Client: Here are the two sequences.

The target, a bacterial DUF4926 domain-containing protein or one domain of it: MKLLDVVALLEDLPELGLYRGQVGTIVEQYEPTVFEVEFSDNTGQAYALETLREEQLMVLHHYPLEPNKIAS

The starting design, a 91-residue minibinder: MSFEEILELVRRFAEKYKDDPHLAIPIRGLARAVLEIIEHRAAGGSYEEYMELVASVKRMIAILRTKMTNKGVDVSDIDYISREFNALVGN

Where do they meet?

Consultant: Mostly along the target's strands, where Val27, Tyr30, Val34, Leu49 and Thr51 lie among the acidic Glu28, Glu31, Glu36 and Glu50. Its Leu16 sits in a helix. The binder presents helices 2 and 3 and a loop. All structures and outcomes here are computed, not measured at the bench.

Client: Round 1 is Ile63Glu. The binder's Ile63, in helix 3, rests against the target's Val27, Glu28 and Glu36. What is the predicted effect on binding?

Consultant: Decline. It is steep, and no reliable binding pose emerges. The likely cause is lost hydrophobic fit, perhaps aggravated by putting an acid between two target glutamates. The starting design remains the parent sequence, our best so far.

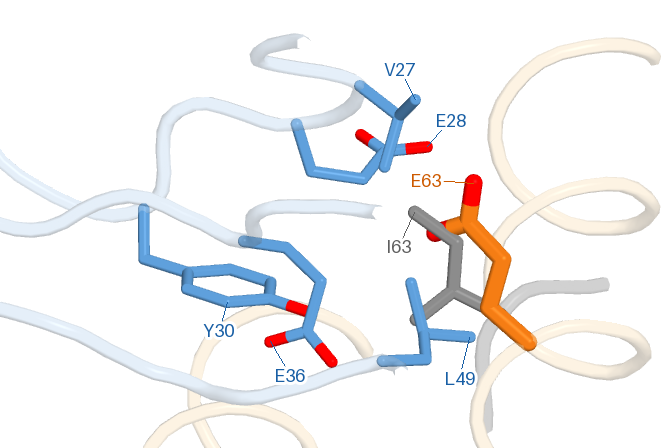
Ile63Glu near the target's Val27, Glu28 and Glu36, with the old side chain gray, the new one orange and target residues blue. Only one of the repeated predictions is pictured each time, with dashes for its possible hydrogen bonds; the text follows the consensus of the predictions, so the two can differ.

Client: Round 2 combines Arg59Asp, Met60Asn and Lys67Arg in helix 3. Arg59 forms a salt bridge with the target's Glu28, Met60 lies against its Glu28 and Tyr30, and Lys67 engages its Glu36 and Leu49. Keep or toss?

Consultant: Toss; predicted binding is far worse, with no dependable pose. This round alone cannot apportion blame among the mutations.

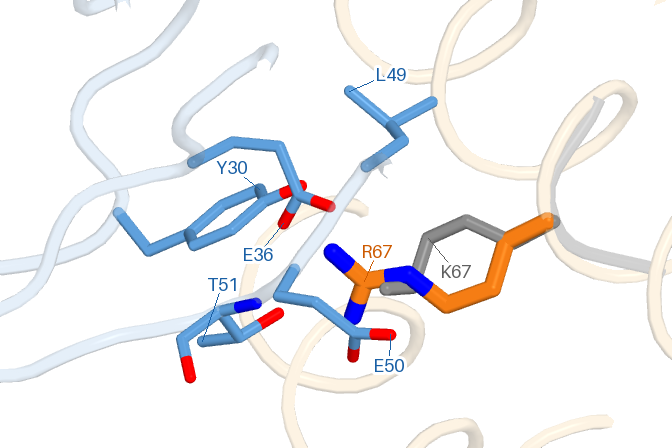
Lys67Arg overlaid on the parent's pose, near the target's Glu36 and Leu49.

Client: Round 3 is His22Asn, in a loop where the histidine leans on the target's Leu16. Should I expect a boost?

Consultant: No, expect little change. Asparagine gives up Leu16 and hydrogen-bonds to the target's Glu50 and Thr51 backbone, apparently an even trade. His22 stays.

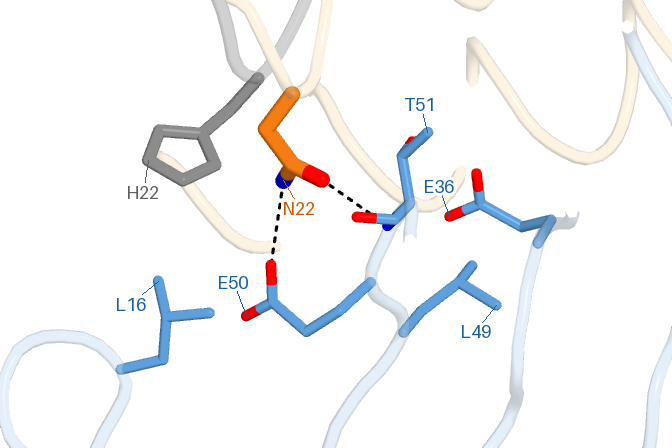
His22Asn with the target's Leu16, Glu50 and Thr51.

Client: Round 4 is Lys67Arg alone. The lysine packs against the target's Glu36 and Leu49, salt-bridges to Glu36 and hydrogen-bonds to the Leu49 backbone. Would this mature affinity?

Consultant: No, predicted affinity erodes badly, and the binder finds no convincing placement. Positive charge is not enough: the spot probably suits lysine's slim chain and compact amine better than arginine's broad tip. This mutation could by itself explain round 2.

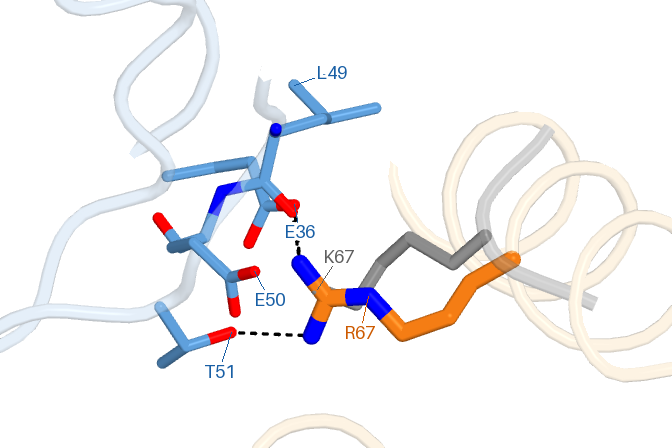
Lys67Arg beside the target's Glu36 and Leu49.

Client: Round 5 is Met60Glu, replacing the methionine that lies against the target's Glu28 and Tyr30. A verdict on the modelled consequence?

Consultant: Decline. The drop is large and the pose uncertain. Methionine presumably gives the target's tyrosine ring a nonpolar partner, whereas glutamate brings like charge up to its Glu28.

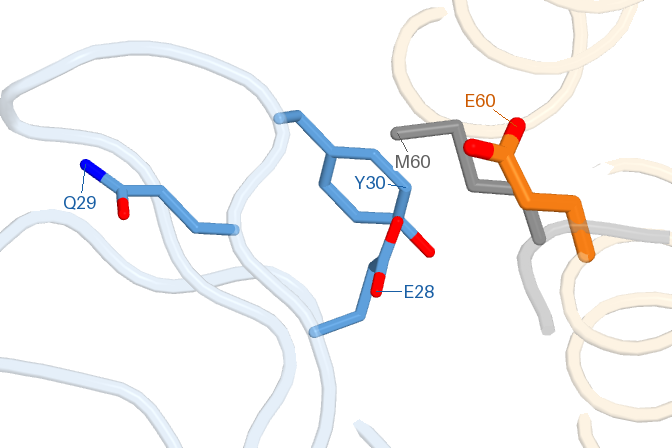
Met60Glu next to the target's Glu28 and Tyr30.

Client: Round 6 combines Gly29Glu, Arg59Tyr and Met60Glu. The binder's Gly29, in helix 2, just grazes the target's Tyr30; Arg59 and Met60 both meet its Glu28, and Met60 its Tyr30. Keep or toss?

Consultant: Toss; computed binding falls sharply, without a trustworthy pose. Met60Glu does that unaided, so we learn only that the other two do not rescue it.

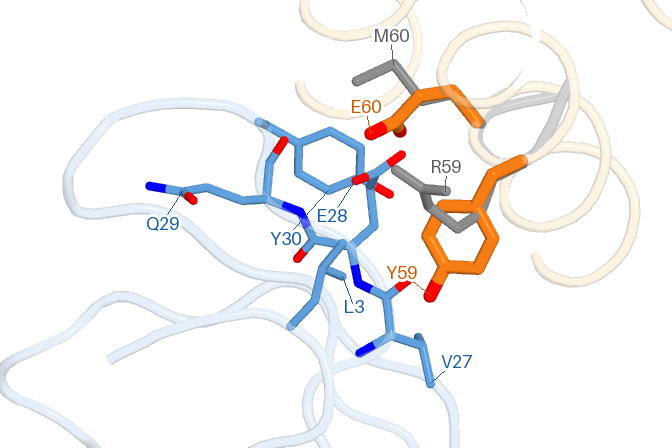
Met60Glu and Arg59Tyr overlaid on the parent's pose, near the target's Val27, Glu28 and Tyr30.

Client: Round 7 is Ile63Met, at the isoleucine touching the target's Val27, Glu28 and Glu36. Should I expect stronger binding?

Consultant: No, expect a large decline, with no settled pose. Methionine is hydrophobic too, yet fares as poorly as glutamate, which suggests that isoleucine's compact, branched shape matters.

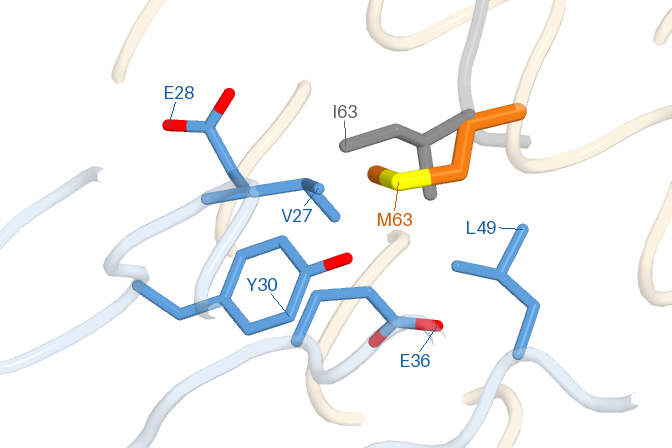
Ile63Met among the target's Val27, Glu28 and Glu36.

Client: Round 8 is Lys67His, replacing the lysine bonded to the target's Glu36 and Leu49 backbone. Is that affinity-maturing?

Consultant: No, modelled affinity drops steeply and the docking becomes unreliable. Histidine is shorter and mostly uncharged, so, like arginine, it probably cannot put a charged group just where lysine does.

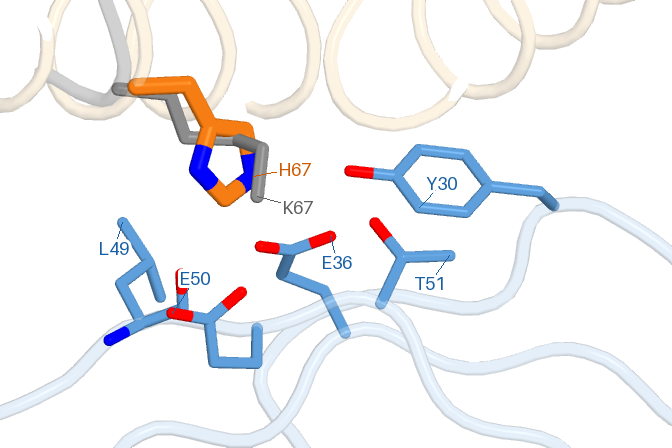
Lys67His overlaid on the parent's pose, beside the target's Glu36 and Leu49.

Client: Round 9 is Phe85Tyr, in helix 4, where the phenylalanine has no lasting contact with the target. The predicted effect?

Consultant: None. Tyrosine also stays clear of the target, so its hydroxyl seems to make little difference. The parent sequence keeps Phe85.

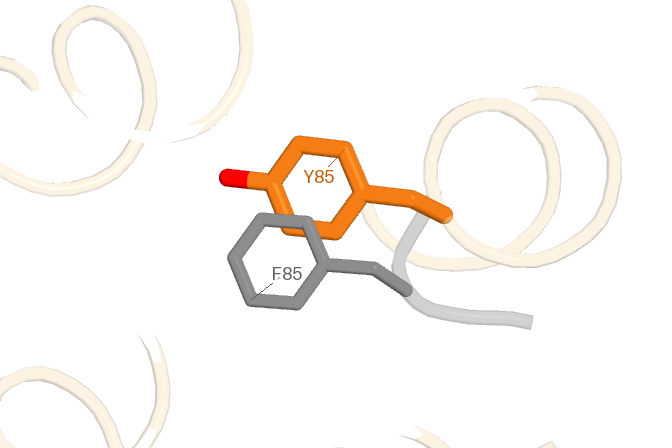
Phe85Tyr, with no target residue close enough to draw.

Client: Round 10 is Pro26Lys. This helix 2 proline sits against the target's Tyr30. Keep or toss?

Consultant: Toss; predicted binding is much worse, with no credible pose. Even on an acidic target, a long charged chain may be a poor substitute for a small ring nestled against tyrosine. Proline may also shape this part of the helix.

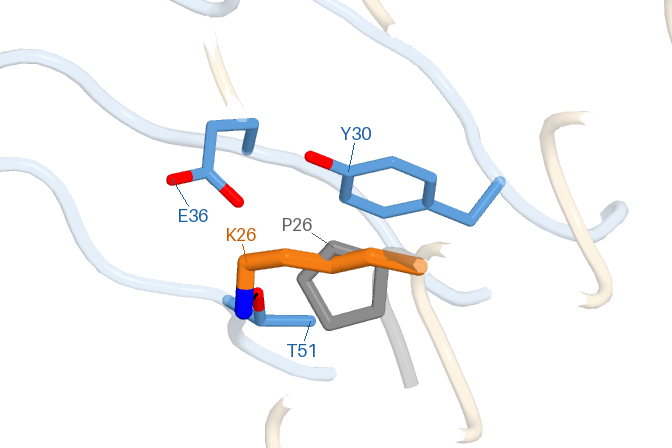
Pro26Lys near the target's Tyr30, Glu36 and Thr51.

Client: Round 11 is Ser56Arg, in helix 3, where the serine only brushes the target's Glu28. Should I expect a boost?

Consultant: Yes, a boost is likely. Arginine packs along the target's Glu28, salt-bridges to it and hydrogen-bonds to the Gln29 backbone, so reach and complementary charge probably explain the gain. Elsewhere, the binder's Ile25 picks up the target's Tyr30, Arg59 bonds to its Val27 backbone and Lys67 to its Thr51, while Ile63 loses its Val27. This becomes the parent sequence.

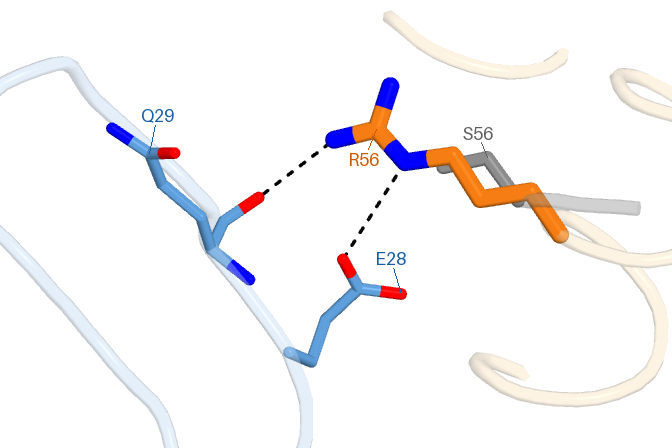
Ser56Arg with the target's Glu28 and Gln29.

Client: Round 12 is Lys71Tyr, in helix 3. That lysine makes no steady contact with the target. Would this mature affinity?

Consultant: Yes, predicted affinity improves. Tyrosine hydrogen-bonds to the target's Glu50, and the binder's Ile25 adds the target's Val34. The rigid ring may hold its hydroxyl in place where a flexible lysine never settles. Tyr71 joins Arg56 in the parent sequence.

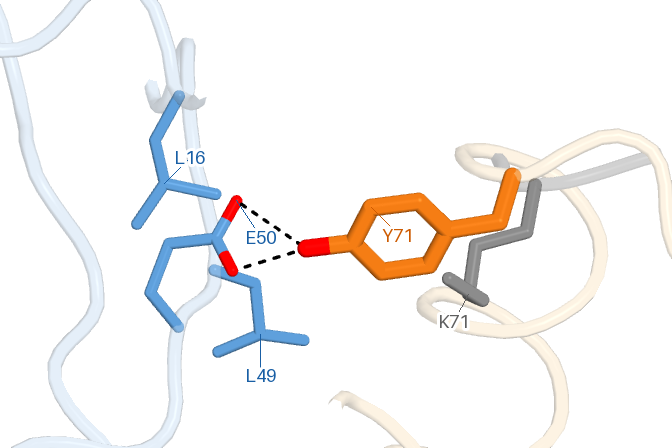
Lys71Tyr near the target's Leu16, Leu49 and Glu50.

Client: Round 13 is Ile25Pro, in helix 2. The isoleucine now touches the target's Tyr30, Val34 and Thr51. A verdict on the computed result?

Consultant: Decline. Proline retains only Thr51, probably because it is too short to span that nonpolar patch. Ile25 stays.

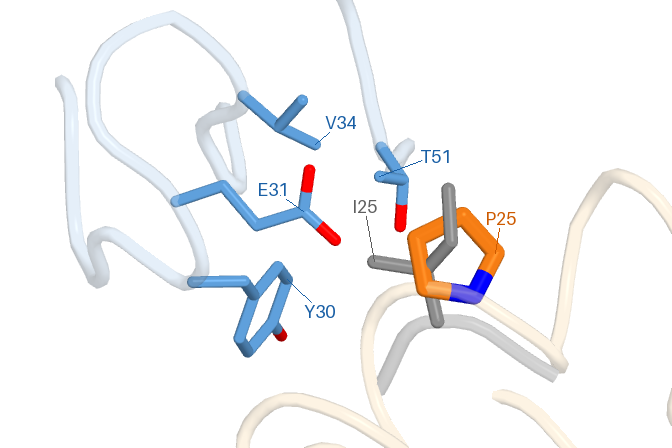
Ile25Pro facing the target's Tyr30, Val34 and Thr51.

Client: Round 14 is Arg59Asn. The arginine salt-bridges to the target's Glu28 and hydrogen-bonds to its Val27 backbone. Keep or toss?

Consultant: Either; predicted binding is about the same. Asparagine hydrogen-bonds to both partners, and the binder's Ile63 regains the target's Val27. The charge seems dispensable here, perhaps because Arg56 already pairs with that glutamate. The parent sequence retains Arg59.

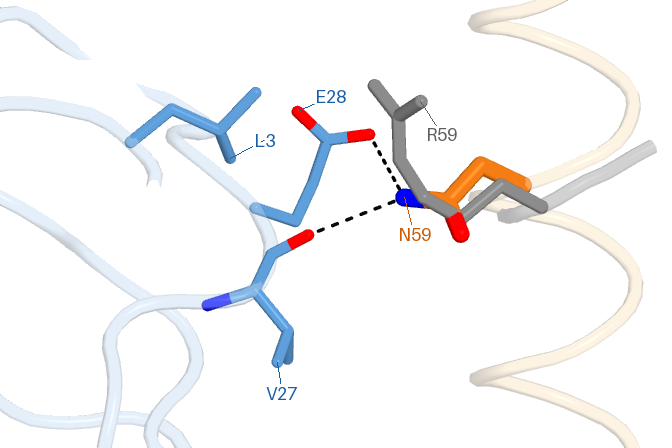
Arg59Asn beside the target's Val27 and Glu28.

Client: Round 15 combines Asp20His in a loop, Leu53Gln in helix 3 and Phe85Tyr in helix 4. None of the old residues consistently touches the target. Should I expect a boost?

Consultant: Yes, the prediction is better, and all three enter the parent sequence. The new residues make no steady target contact either. The binder's Lys67 gains a salt bridge to the target's Glu50, while Arg59 loses its bridge to the target's Glu28 and Ile63 no longer packs there. These shifts do not clearly explain the gain, and no single mutation earns the credit; Phe85Tyr alone was neutral in an earlier parent.

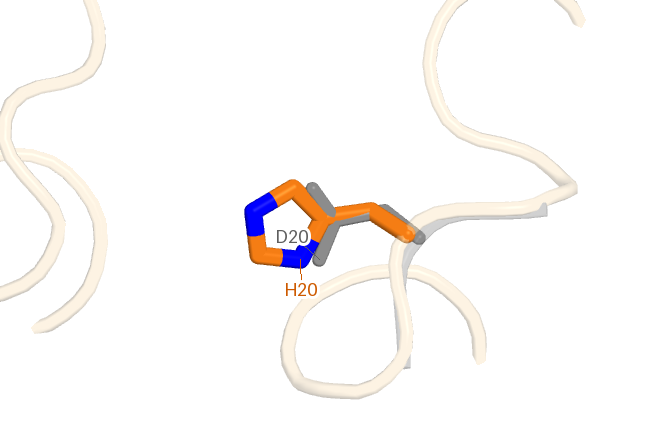
Asp20His, with no target residue near enough to show.

Client: Round 16 combines Arg32Lys, Arg56Thr and Lys67Ile. Arg32, in helix 2, hydrogen-bonds to the target's Tyr30 backbone. Arg56 holds its Glu28 and Gln29, and Lys67 its Glu36, Glu50 and Leu49. Is this affinity-maturing?

Consultant: No, predicted affinity erodes severely, and no firm pose remains. Threonine and isoleucine cannot form the salt bridges they replace, a plausible cause, though the mutations' effects cannot be separated. The parent sequence stands.

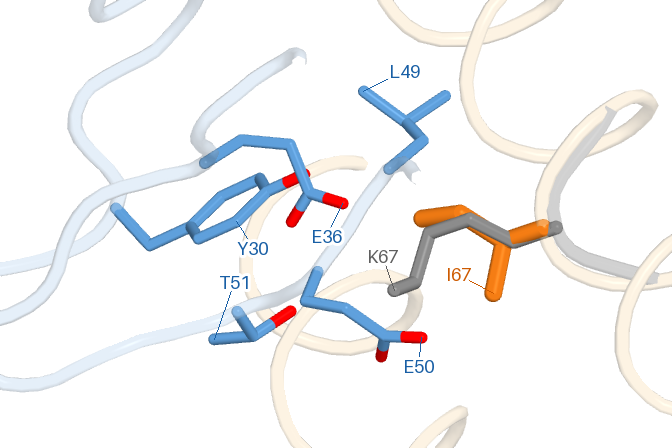
Lys67Ile overlaid on the parent's pose, near the target's Glu36, Leu49 and Glu50.

Client: Which design is best overall?

Consultant: The one from round 15, carrying Asp20His, Leu53Gln, Ser56Arg, Lys71Tyr and Phe85Tyr. It is predicted to bind far better than the start, with a confidently modelled interface.

Its sequence: MSFEEILELVRRFAEKYKDHPHLAIPIRGLARAVLEIIEHRAAGGSYEEYMEQVARVKRMIAILRTKMTNYGVDVSDIDYISREYNALVGN

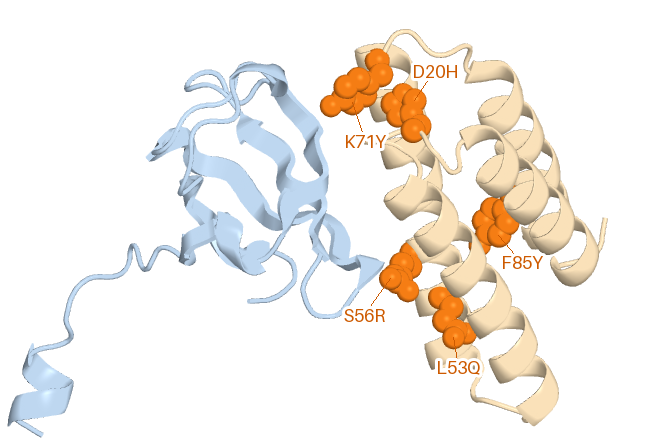
The whole final complex, with the target pale blue, the binder pale orange and side chains that differ from the start as orange spheres.

Client: What does this target want from a binder?

Consultant: The predictions favor a closely fitted nonpolar center with well-placed charges and hydrogen bonds around it. The binder's Ile25, Pro26 and Met60 surround the target's Tyr30, while branched Ile63 covers its Glu36 and Leu49, with Thr66 also against that leucine.

They favor lysine specifically at binder position 67, linking the target's Glu36, Glu50 and Leu49 backbone; a long positive side chain at 56 for its Glu28; and tyrosine at 71 for its Glu50. The binder's Arg32 adds a backbone hydrogen bond, though it is never varied alone. Positions 22 and 59 tolerate asparagine.

The predictions argue against acids at 60 or 63, lysine at 26, proline at 25, and even conservative-looking swaps such as Ile63Met and Lys67Arg.